Q: The target is a cupin domain-containing protein from Actinomycetes: MPFSVVHVSDVPASDSEHPASSPYDRRLTGPLGITRFGLYEVDLPAGAATVPHDHRDDHAEDAYVVVRGSGWLVVDGAETALVAGDSAGVTEEPERWFRAGPEGCTLIAICA

The starting antibody Fv, numbered sequentially along each chain, is: VH: EVQLVQSGAEVKKPGSSVKVSCKASGGTFSESLISWVRQAPGQGLEWMGGILIRSDRTNYAQKFQGRVTITADESTSTAYMELSSLRSEDTAVYYCARRLLQAEEGKESWGQGTLVTVSS VL: NFMLTQPHSVSESPGKTVTISCTRSSGSIRIFFVYWYQQRPGSAPTTVIYRNTERPSGVPDRFSGSIDSSSNSASLTISGLKTEDEADYYCQSYDLSTREYVFGGGTKLTVL

Structure prediction before any mutation:
């Protein structure tokens, strides 16, 4: 198949036991037939946070795009405010996680 | 209630080392960023380094790189800062400070400070 | 790396308002949160502002923080000054290039 299209509402939230997984993640990679990188929609209610993790074991890098709302990205304890339209990249080593602000936050996460 | 209790004052000779302890109570120790901050008499605050407990990751200010070692023991909820090759200009009050990374309120708790005097 | 520059001292009468500036020499002040600390003589510092503008519980609402992107600075404003506000005040932010936290030089507030 040369391409695929999926609406996020048709992708269930993750229930993975993987240490970096959270109940707010929707893994788009599989439904889209993508094999070379991870693609996730992360839909955080107000005050919710993702699971802290790094990529020292697999050497992956993460990129985040805020598509709705606001929050802060925490990298090795350093907090950065992000709003819709902001993007951030985190290389393999530092610990990273995100907390949604008072109106919640939707992120696209890319992992390669 | 989060509290940090530091070890007592020390008098050291130049060229020796000092190891200051910082025992945390309250909150989840593994969710902490523990920083070490010093203040020489009449001077401002100076960040020395810190440790992310969960990932066991340390970062040191370049000024102290090679002389400072920060460690933690989760079983006792205690962080340590060791400063070697002491000089008279290392005479200062040494503080530990704790930030709980996943708490909604991002304030630090500070230890009471430990005076280290370096004199011959 | 960068510096956070504060005035060495400020003074004002009880009941008045004072503003303490904190200017970042390079990189944007908005990327990493600014914290403000109060230190009374003989005491450990305490947090009076976190994440640019937030007050911890127990800090009076006459303390406020702000960010000005055009001057690349943060400000601590104390209204309704009381004699107990006489202290040293420090700003802090993060230096991504060195992975260090950086304090401003400190400001002595005198309440006359």
């Amino acid at each position: 198949m040369p391409f695929s299209v999926v609406h996020v509402s048709d992708v269930p939230a993750s229930d993975s036991e993987h240490p970096a997984s959270s109940p707010y993640d929707r893994r788009l990679t599989g439904p889209l037939g993508i094999t070379r990188f991870g693609l996730y929609e992360v839909d955080l209610p107000a005050g919710a946070a993702t699971v802290p993790h790094d990529h020292r074991d697999d050497h992956a890098e993460d990129a985040y795009v805020v598509v709705r709302g606001s929050g802060w990205l925490v990298v090795d304890g350093a907090e950065t405010a992000l709003v819709a339209g902001d993007s951030a990249g985190v290389t393999e080593e530092p610990e990273r996680w995100f907390r949604a602000g008072p109106e919640g936050c939707t992120l696209i996460a890319i992992c390669a | 209630e989060v509290q940090l209790v530091q070890s007592g004052a020390e008098v050291k000779k130049p060229g020796s080392s000092v190891k200051v302890s910082c025992k945390a109570s309250g909150g989840t120790f593994s969710e902490s960023l523990i920083s070490w901050v010093r203040q020489a008499p009449g001077q401002g605050l100076e960040w020395m380094g810190g440790i992310l407990i969960r990932s066991d990751r340390t970062n040191y200010a370049q000024k102290f790189q090679g002389r400072v070692t920060i460690t933690a023991d989760e079983s006792t909820s205690t962080a340590y800062m060791e400063l070697s090759s002491l000089r008279s200009e290392d005479t200062a009050v040494y503080y530990c400070a704790r930030r709980l990374l996943q708490a909604e309120e991002g304030k630090e708790s500070w230890g009471q400070g430990t005076l280290v005097t370096v004199s011959s | 790396n960068f510096m956070l520059t504060q005035p060495h001292s400020v003074s004002e009468s009880p009941g008045k308002t004072v503003t303490i500036s904190c200017t970042r020499s390079s990189g944007s002040i908005r990327i990493f949160f600014v914290y403000w600390y109060q230190q009374r003589p003989g005491s450990a510092p305490t947090t009076v502002i976190y994440r640019n503008t937030e007050r911890p519980s127990g800090v009076p609402d006459r303390f406020s923080g702000s960010i000005d992107s055009s001057s690349n600075s943060a400000s601590l404003t104390i209204s309704g000054l009381k004699t107990e506000d006489e202290a040293d005040y420090y700003c802090q932010s993060y230096d991504l290039s060195t992975r260090e936290y950086v304090f401003g030089g400190g400001t002595k507030l005198t309440v006359l």

A: Every structure and outcome discussed here is a computed prediction, with no measurement behind it.

Q: Heavy-chain E104, in CDR-H3, only grazes target R99. Does E104L weaken or strengthen the binder's grip?

A: It strengthens the predicted grip, so this variant becomes the template, the design that further swaps build on. The leucine packs against target R99, probably suiting the hydrocarbon stem of that arginine better than glutamate does.

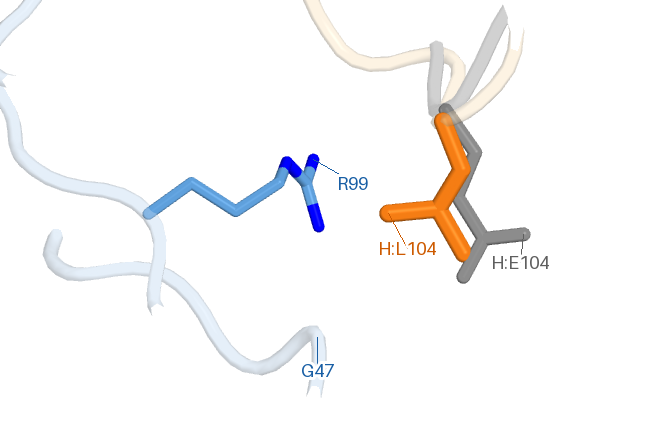
Heavy-chain E104L beside target G47 and R99, with the old side chain gray, the new one orange and target residues blue. The close-ups each come from a single predicted structure, whose polar contacts are dashed; a bond that most other predictions lack is treated as absent in the text.

Q: In CDR-L1, light-chain F32 brushes target E79 and T80, and light-chain Y35 hydrogen-bonds to E79. Does F32Y/Y35F weaken or strengthen binding?

A: Neither; predicted binding is steady, and the template stays. Y32 skims target T80, while F35, lacking the hydroxyl, loses the bond to E79. Heavy-chain L33, L52 and Q102 gain contacts with target G77, E95 and R99 respectively, which may offset that loss.

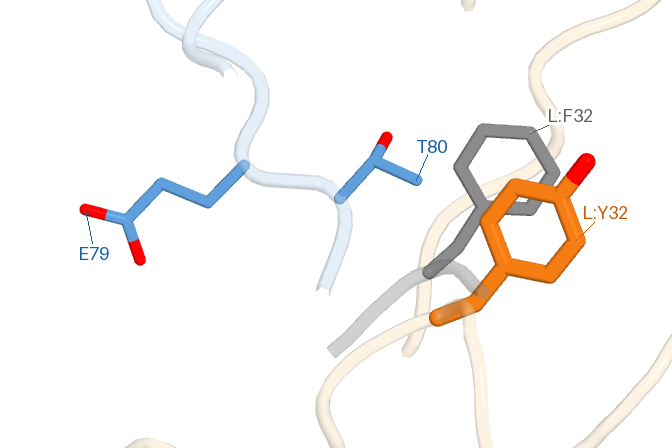
Light-chain F32Y with target E79 and T80.

Q: Light-chain R51, in CDR-L2, lies against target W72 and forms a salt bridge with E79. Light-chain Y94, in CDR-L3, rests on target A78. With R51K/Y94M, would binding get stronger?

A: No, it is predicted to weaken sharply, and the pair is dropped. No reliable binding arrangement emerges. Lysine keeps the charge but lacks arginine's flat, hydrogen-bonding head, and methionine lacks tyrosine's ring; either could matter.

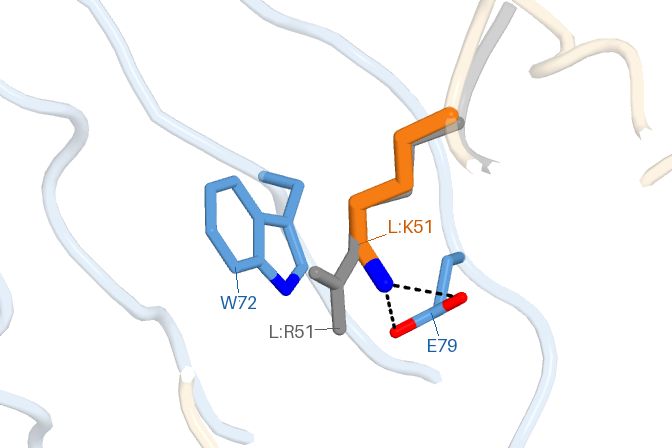
Light-chain R51K with target W72 and E79.

Q: Heavy-chain S55, in CDR-H2, has no consistent contact with the target. What is the predicted consequence of S55R?

A: Improvement. This variant becomes the template. The arginine forms salt bridges with target D54 and D76, hydrogen-bonds to the backbone of E93 and leans on E95. A long, positive side chain apparently suits these acidic loops well enough to outweigh the like charge of nearby target R56.

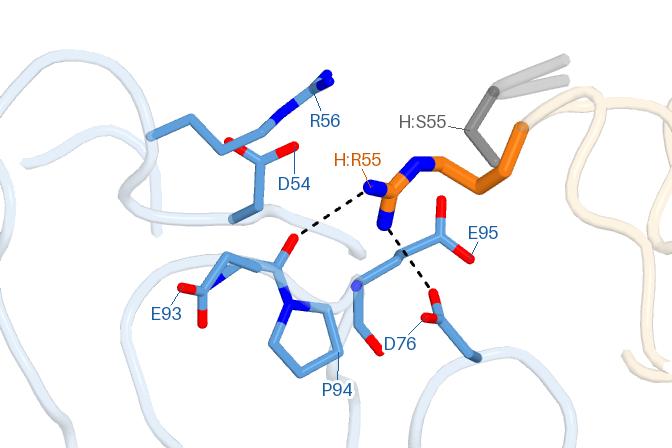
Heavy-chain S55R with target D54, R56, D76, E93 and E95.

Q: Light-chain R30, in CDR-L1, makes a salt bridge with target D86. Does R30L bring stronger binding than the template's?

A: No, modelled binding weakens greatly, so R30 stays. Leucine finds no lasting contact. Neighbouring light-chain I31 also loses its packing against target T80 and its backbone bond with A81, gaining a backbone bond to T80 instead. The salt bridge probably helps hold this loop in register.

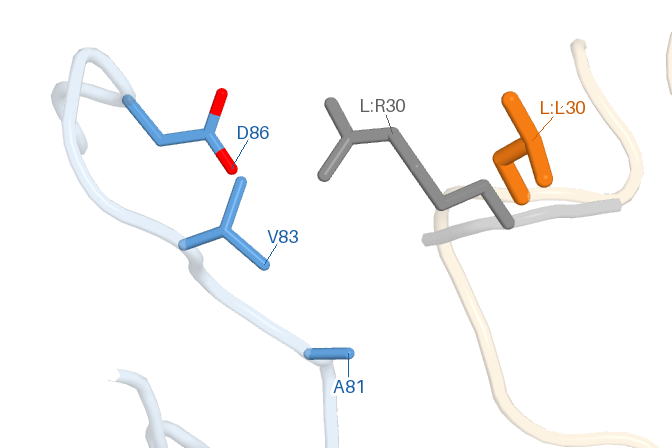
Light-chain R30L with target A81, V83 and D86.

Q: Light-chain Y94 sits against target A78. Does Y94R loosen or tighten the grip?

A: It loosens the predicted grip a great deal and is not kept. The arginine still meets target A78 and adds hydrogen bonds to T80 and the E79 backbone. Light-chain I31 loses its packing against target T80, and light-chain Y101 its bond to the target G77 backbone. These contacts do not clearly explain so large a drop; perhaps a rigid ring fits here better than a flexible, charged chain.

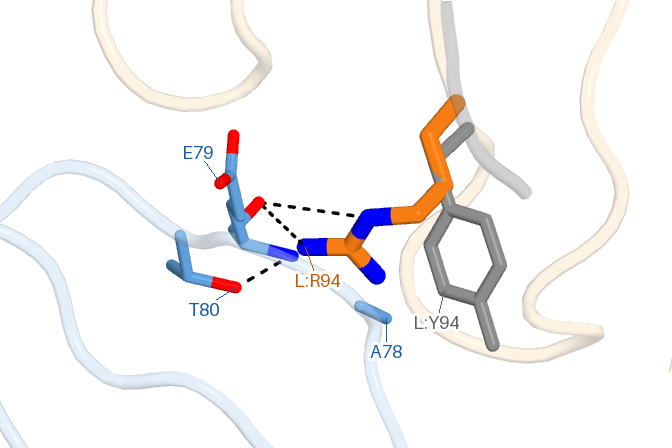
Light-chain Y94R with target A78, E79 and T80.

Q: Heavy-chain R55 bridges to target D54 and D76. Heavy-chain Q102, in CDR-H3, lies on target W97 and bonds through its backbone to target R99. Does R55S/Q102M weaken or strengthen binding?

A: It weakens predicted binding, and the template stands. Serine keeps only a faint touch on target E95, whereas methionine preserves both glutamine contacts. Light-chain I31 also slips off target T80. Undoing the earlier S55R gain, with its salt bridges, is the likeliest cause.

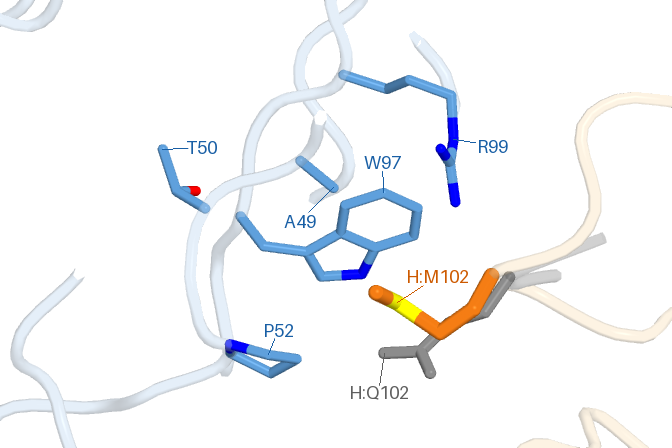
Heavy-chain Q102M with target P52, W97 and R99.

Q: Heavy-chain L33, in CDR-H1, just reaches target G77, and heavy-chain R99, in CDR-H3, just reaches target E79. If the binder carried L33Q/R99Y, would it bind more strongly?

A: No, it is expected to bind far more weakly, and both swaps are discarded. The variant has no dependable placement on the target. Such slight original contacts do not explain this, though either residue might support the shape of the binding loops.

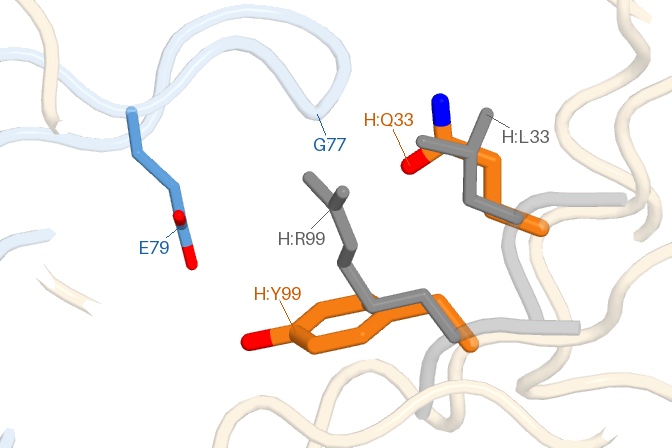
Heavy-chain L33Q/R99Y laid onto the template's pose, with target G77 and E79.

Q: Light-chain F33, in CDR-L1, nestles against target W72, E79 and A81. What verdict describes the predicted effect of F33Y?

A: Decline. It is a large one, so phenylalanine stays. Tyrosine touches the same residues, and light-chain I31 loses its packing against target T80, which hardly accounts for the size of the effect. Possibly the added hydroxyl is costly to bury in a snug site.

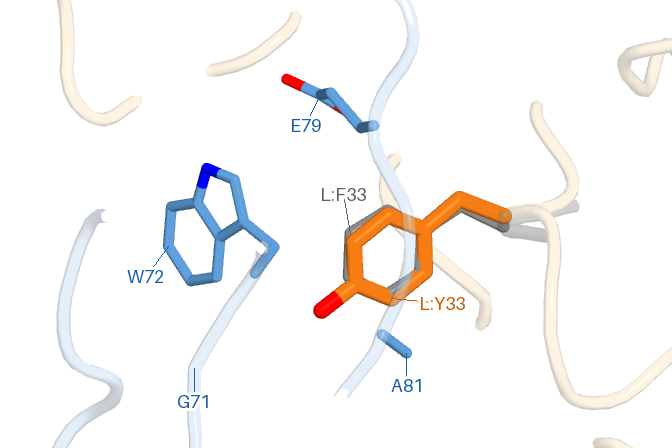
Light-chain F33Y with target G71, W72, E79 and A81.

Q: Heavy-chain R55 pairs with target D54 and D76, while light-chain R51 engages target W72 and E79. Does heavy-chain R55V/light-chain R51M give stronger binding than the template?

A: No, computed binding falls steeply, and both arginines stay. The modelled complex is too uncertain to read contacts from. Each swap removes a positive charge facing acidic target residues, a plausible cause, but their shares cannot be separated.

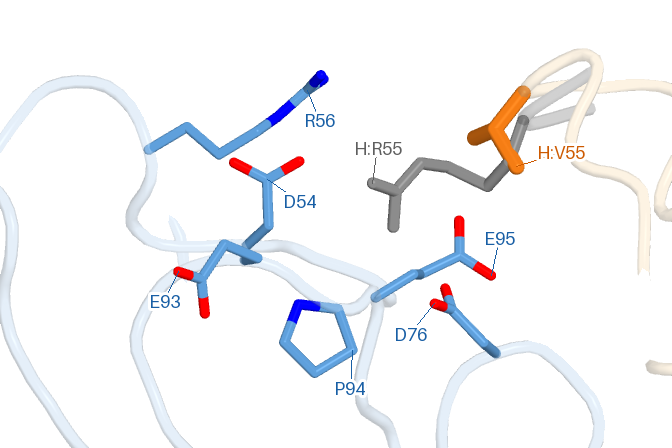
Heavy-chain R55V laid onto the template's pose, with target D54, R56, D76, E93 and E95.

Q: Heavy-chain R57, in CDR-H2, presses on target D76 and forms a salt bridge with it. Light-chain F33 contacts target W72, E79 and A81. Does heavy-chain R57G/light-chain F33W weaken or strengthen the grip?

A: It weakens the predicted grip severely, leaving no trustworthy docking, and the template holds. Glycine cannot make the salt bridge, and tryptophan may be too bulky where even tyrosine fares poorly. Either or both could be responsible.

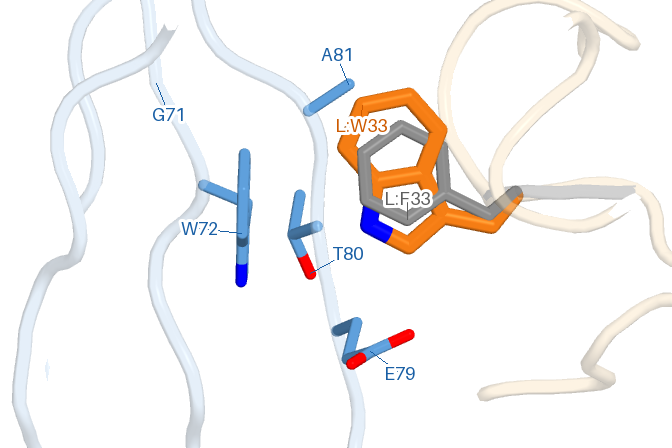
Light-chain F33W laid onto the template's pose, with target W72, E79, T80 and A81.

Q: Heavy-chain Q102 meets target W97 and R99. Does Q102M alone weaken or strengthen binding?

A: Neither; predicted binding holds level, and the template keeps glutamine. Methionine also covers target W97, and the bond to target R99 survives, presumably because it uses the binder's backbone. Light-chain Y101 loses its bond to target G77 at no apparent cost. This points to R55S as the damaging half of heavy-chain R55S/Q102M.

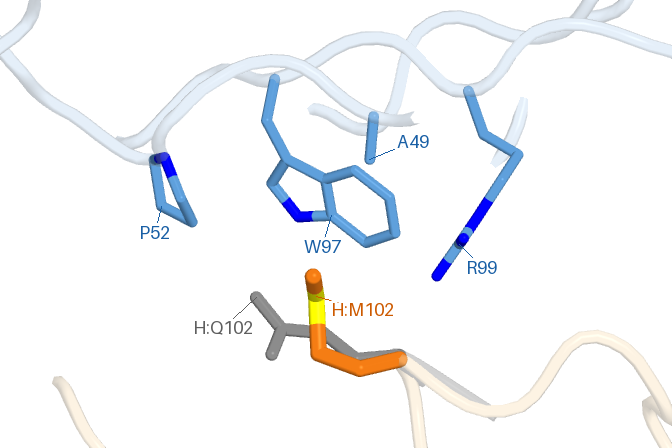
Heavy-chain Q102M with target A49, P52, W97 and R99.

Q: Light-chain R51 rests on target W72 and pairs with E79. With R51G alone, would binding get stronger?

A: No, it is predicted to become much weaker, with no settled binding position, so R51 stays. Glycine offers neither packing nor charge. Together with the lysine and methionine variants, which each carry a second swap, this suggests that the site depends on arginine supplying both.

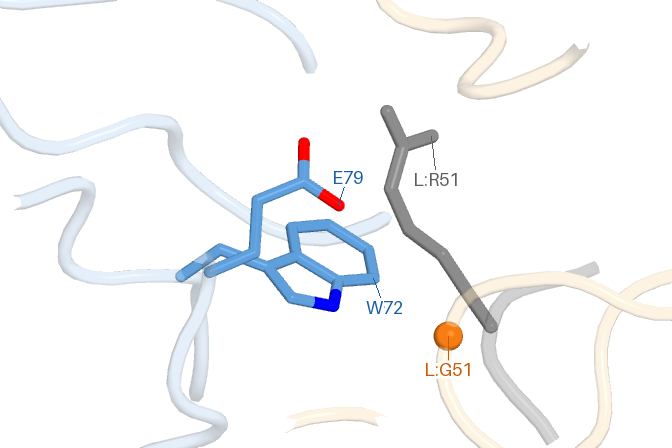
Light-chain R51G with target W72 and E79.

Q: Light-chain F32 lightly touches target E79 and T80. What is the predicted effect of F32Q?

A: None. The template is unchanged. Glutamine touches the same residues just as lightly. Heavy-chain L33 gains packing against target G77, while light-chain I31 and Y101 lose their contacts with target T80 and G77 respectively. The ring at light-chain position 32 seems dispensable.

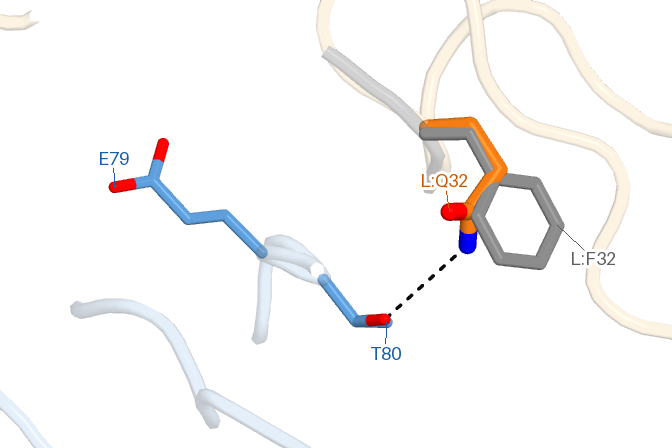
Light-chain F32Q with target E79 and T80.

Q: Light-chain I31 lies against target T80 and shares a backbone-to-backbone hydrogen bond with A81, while light-chain F32 grazes target E79 and T80. Does I31L/F32Q bring stronger binding than the template's?

A: Yes, stronger binding is predicted, and this variant becomes the template. L31 keeps the backbone bond but gives up the packing, and Q32 now hydrogen-bonds to target T80. Since F32Q alone is neutral, leucine may let the glutamine reach its partner, though it could also help independently.

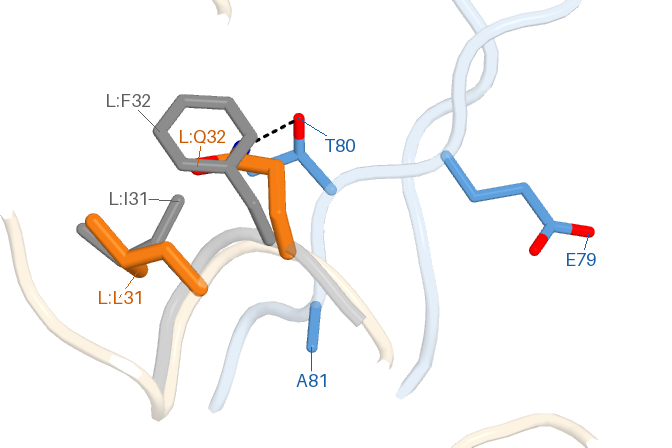
Light-chain I31L/F32Q with target E79, T80 and A81.

Q: Heavy-chain L100 and A103, in CDR-H3, make no stable contact with the target. Does L100I/A103S loosen or tighten the grip?

A: Neither; the predicted grip is essentially unchanged, and the template stays. I100 still finds no regular partner, S103 brushes target R99, and light-chain L31 gains packing against target T80. These modest swaps probably lie too far from the main contacts to matter.

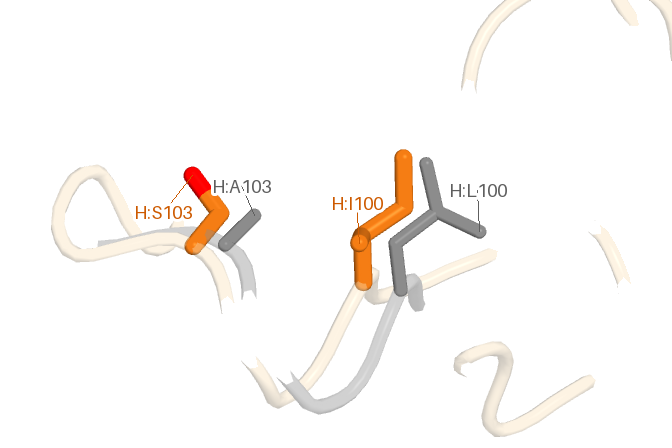
Heavy-chain L100I/A103S, with no target residue close enough to be drawn.

Q: Which design comes out best overall?

A: The one carrying heavy-chain S55R/E104L and light-chain I31L/F32Q. It is predicted to bind far better than the starting design, with moderate confidence in its modelled interface. Its sequence is: VH: EVQLVQSGAEVKKPGSSVKVSCKASGGTFSESLISWVRQAPGQGLEWMGGILIRRDRTNYAQKFQGRVTITADESTSTAYMELSSLRSEDTAVYYCARRLLQALEGKESWGQGTLVTVSS VL: NFMLTQPHSVSESPGKTVTISCTRSSGSIRLQFVYWYQQRPGSAPTTVIYRNTERPSGVPDRFSGSIDSSSNSASLTISGLKTEDEADYYCQSYDLSTREYVFGGGTKLTVL

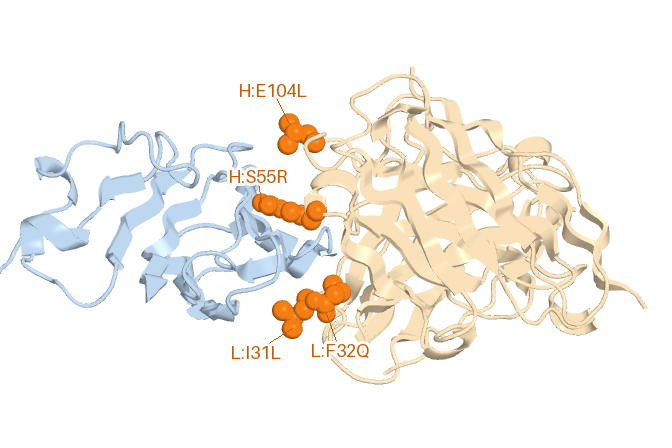
The whole final complex, with the target pale blue, the binder pale orange and side chains that differ from the start as orange spheres.

Q: What does this target want from a binder?

A: The predictions favor arginines facing its acidic residues. Heavy-chain R54, R55 and R57 serve the target loops bearing D54, D76, E93 and E95, although heavy-chain R54 is never varied. Light-chain R30 pairs with target D86, and light-chain R51 with target E79 beside W72.

They also favor close-fitting packing: light-chain F33 against target W72, E79 and A81, light-chain Y94 on target A78, and heavy-chain L104 on target R99. Light-chain L31 and Q32 together suit the target strand at T80 and A81. Heavy-chain position 102 accepts glutamine or methionine over target W97.

They disfavor removing the salt-bridging arginines, enlarging light-chain F33 even by a hydroxyl, and introducing heavy-chain L33Q/R99Y together. Nor is positive charge welcome everywhere: arginine in place of light-chain Y94 adds hydrogen bonds, yet is predicted to bind far worse.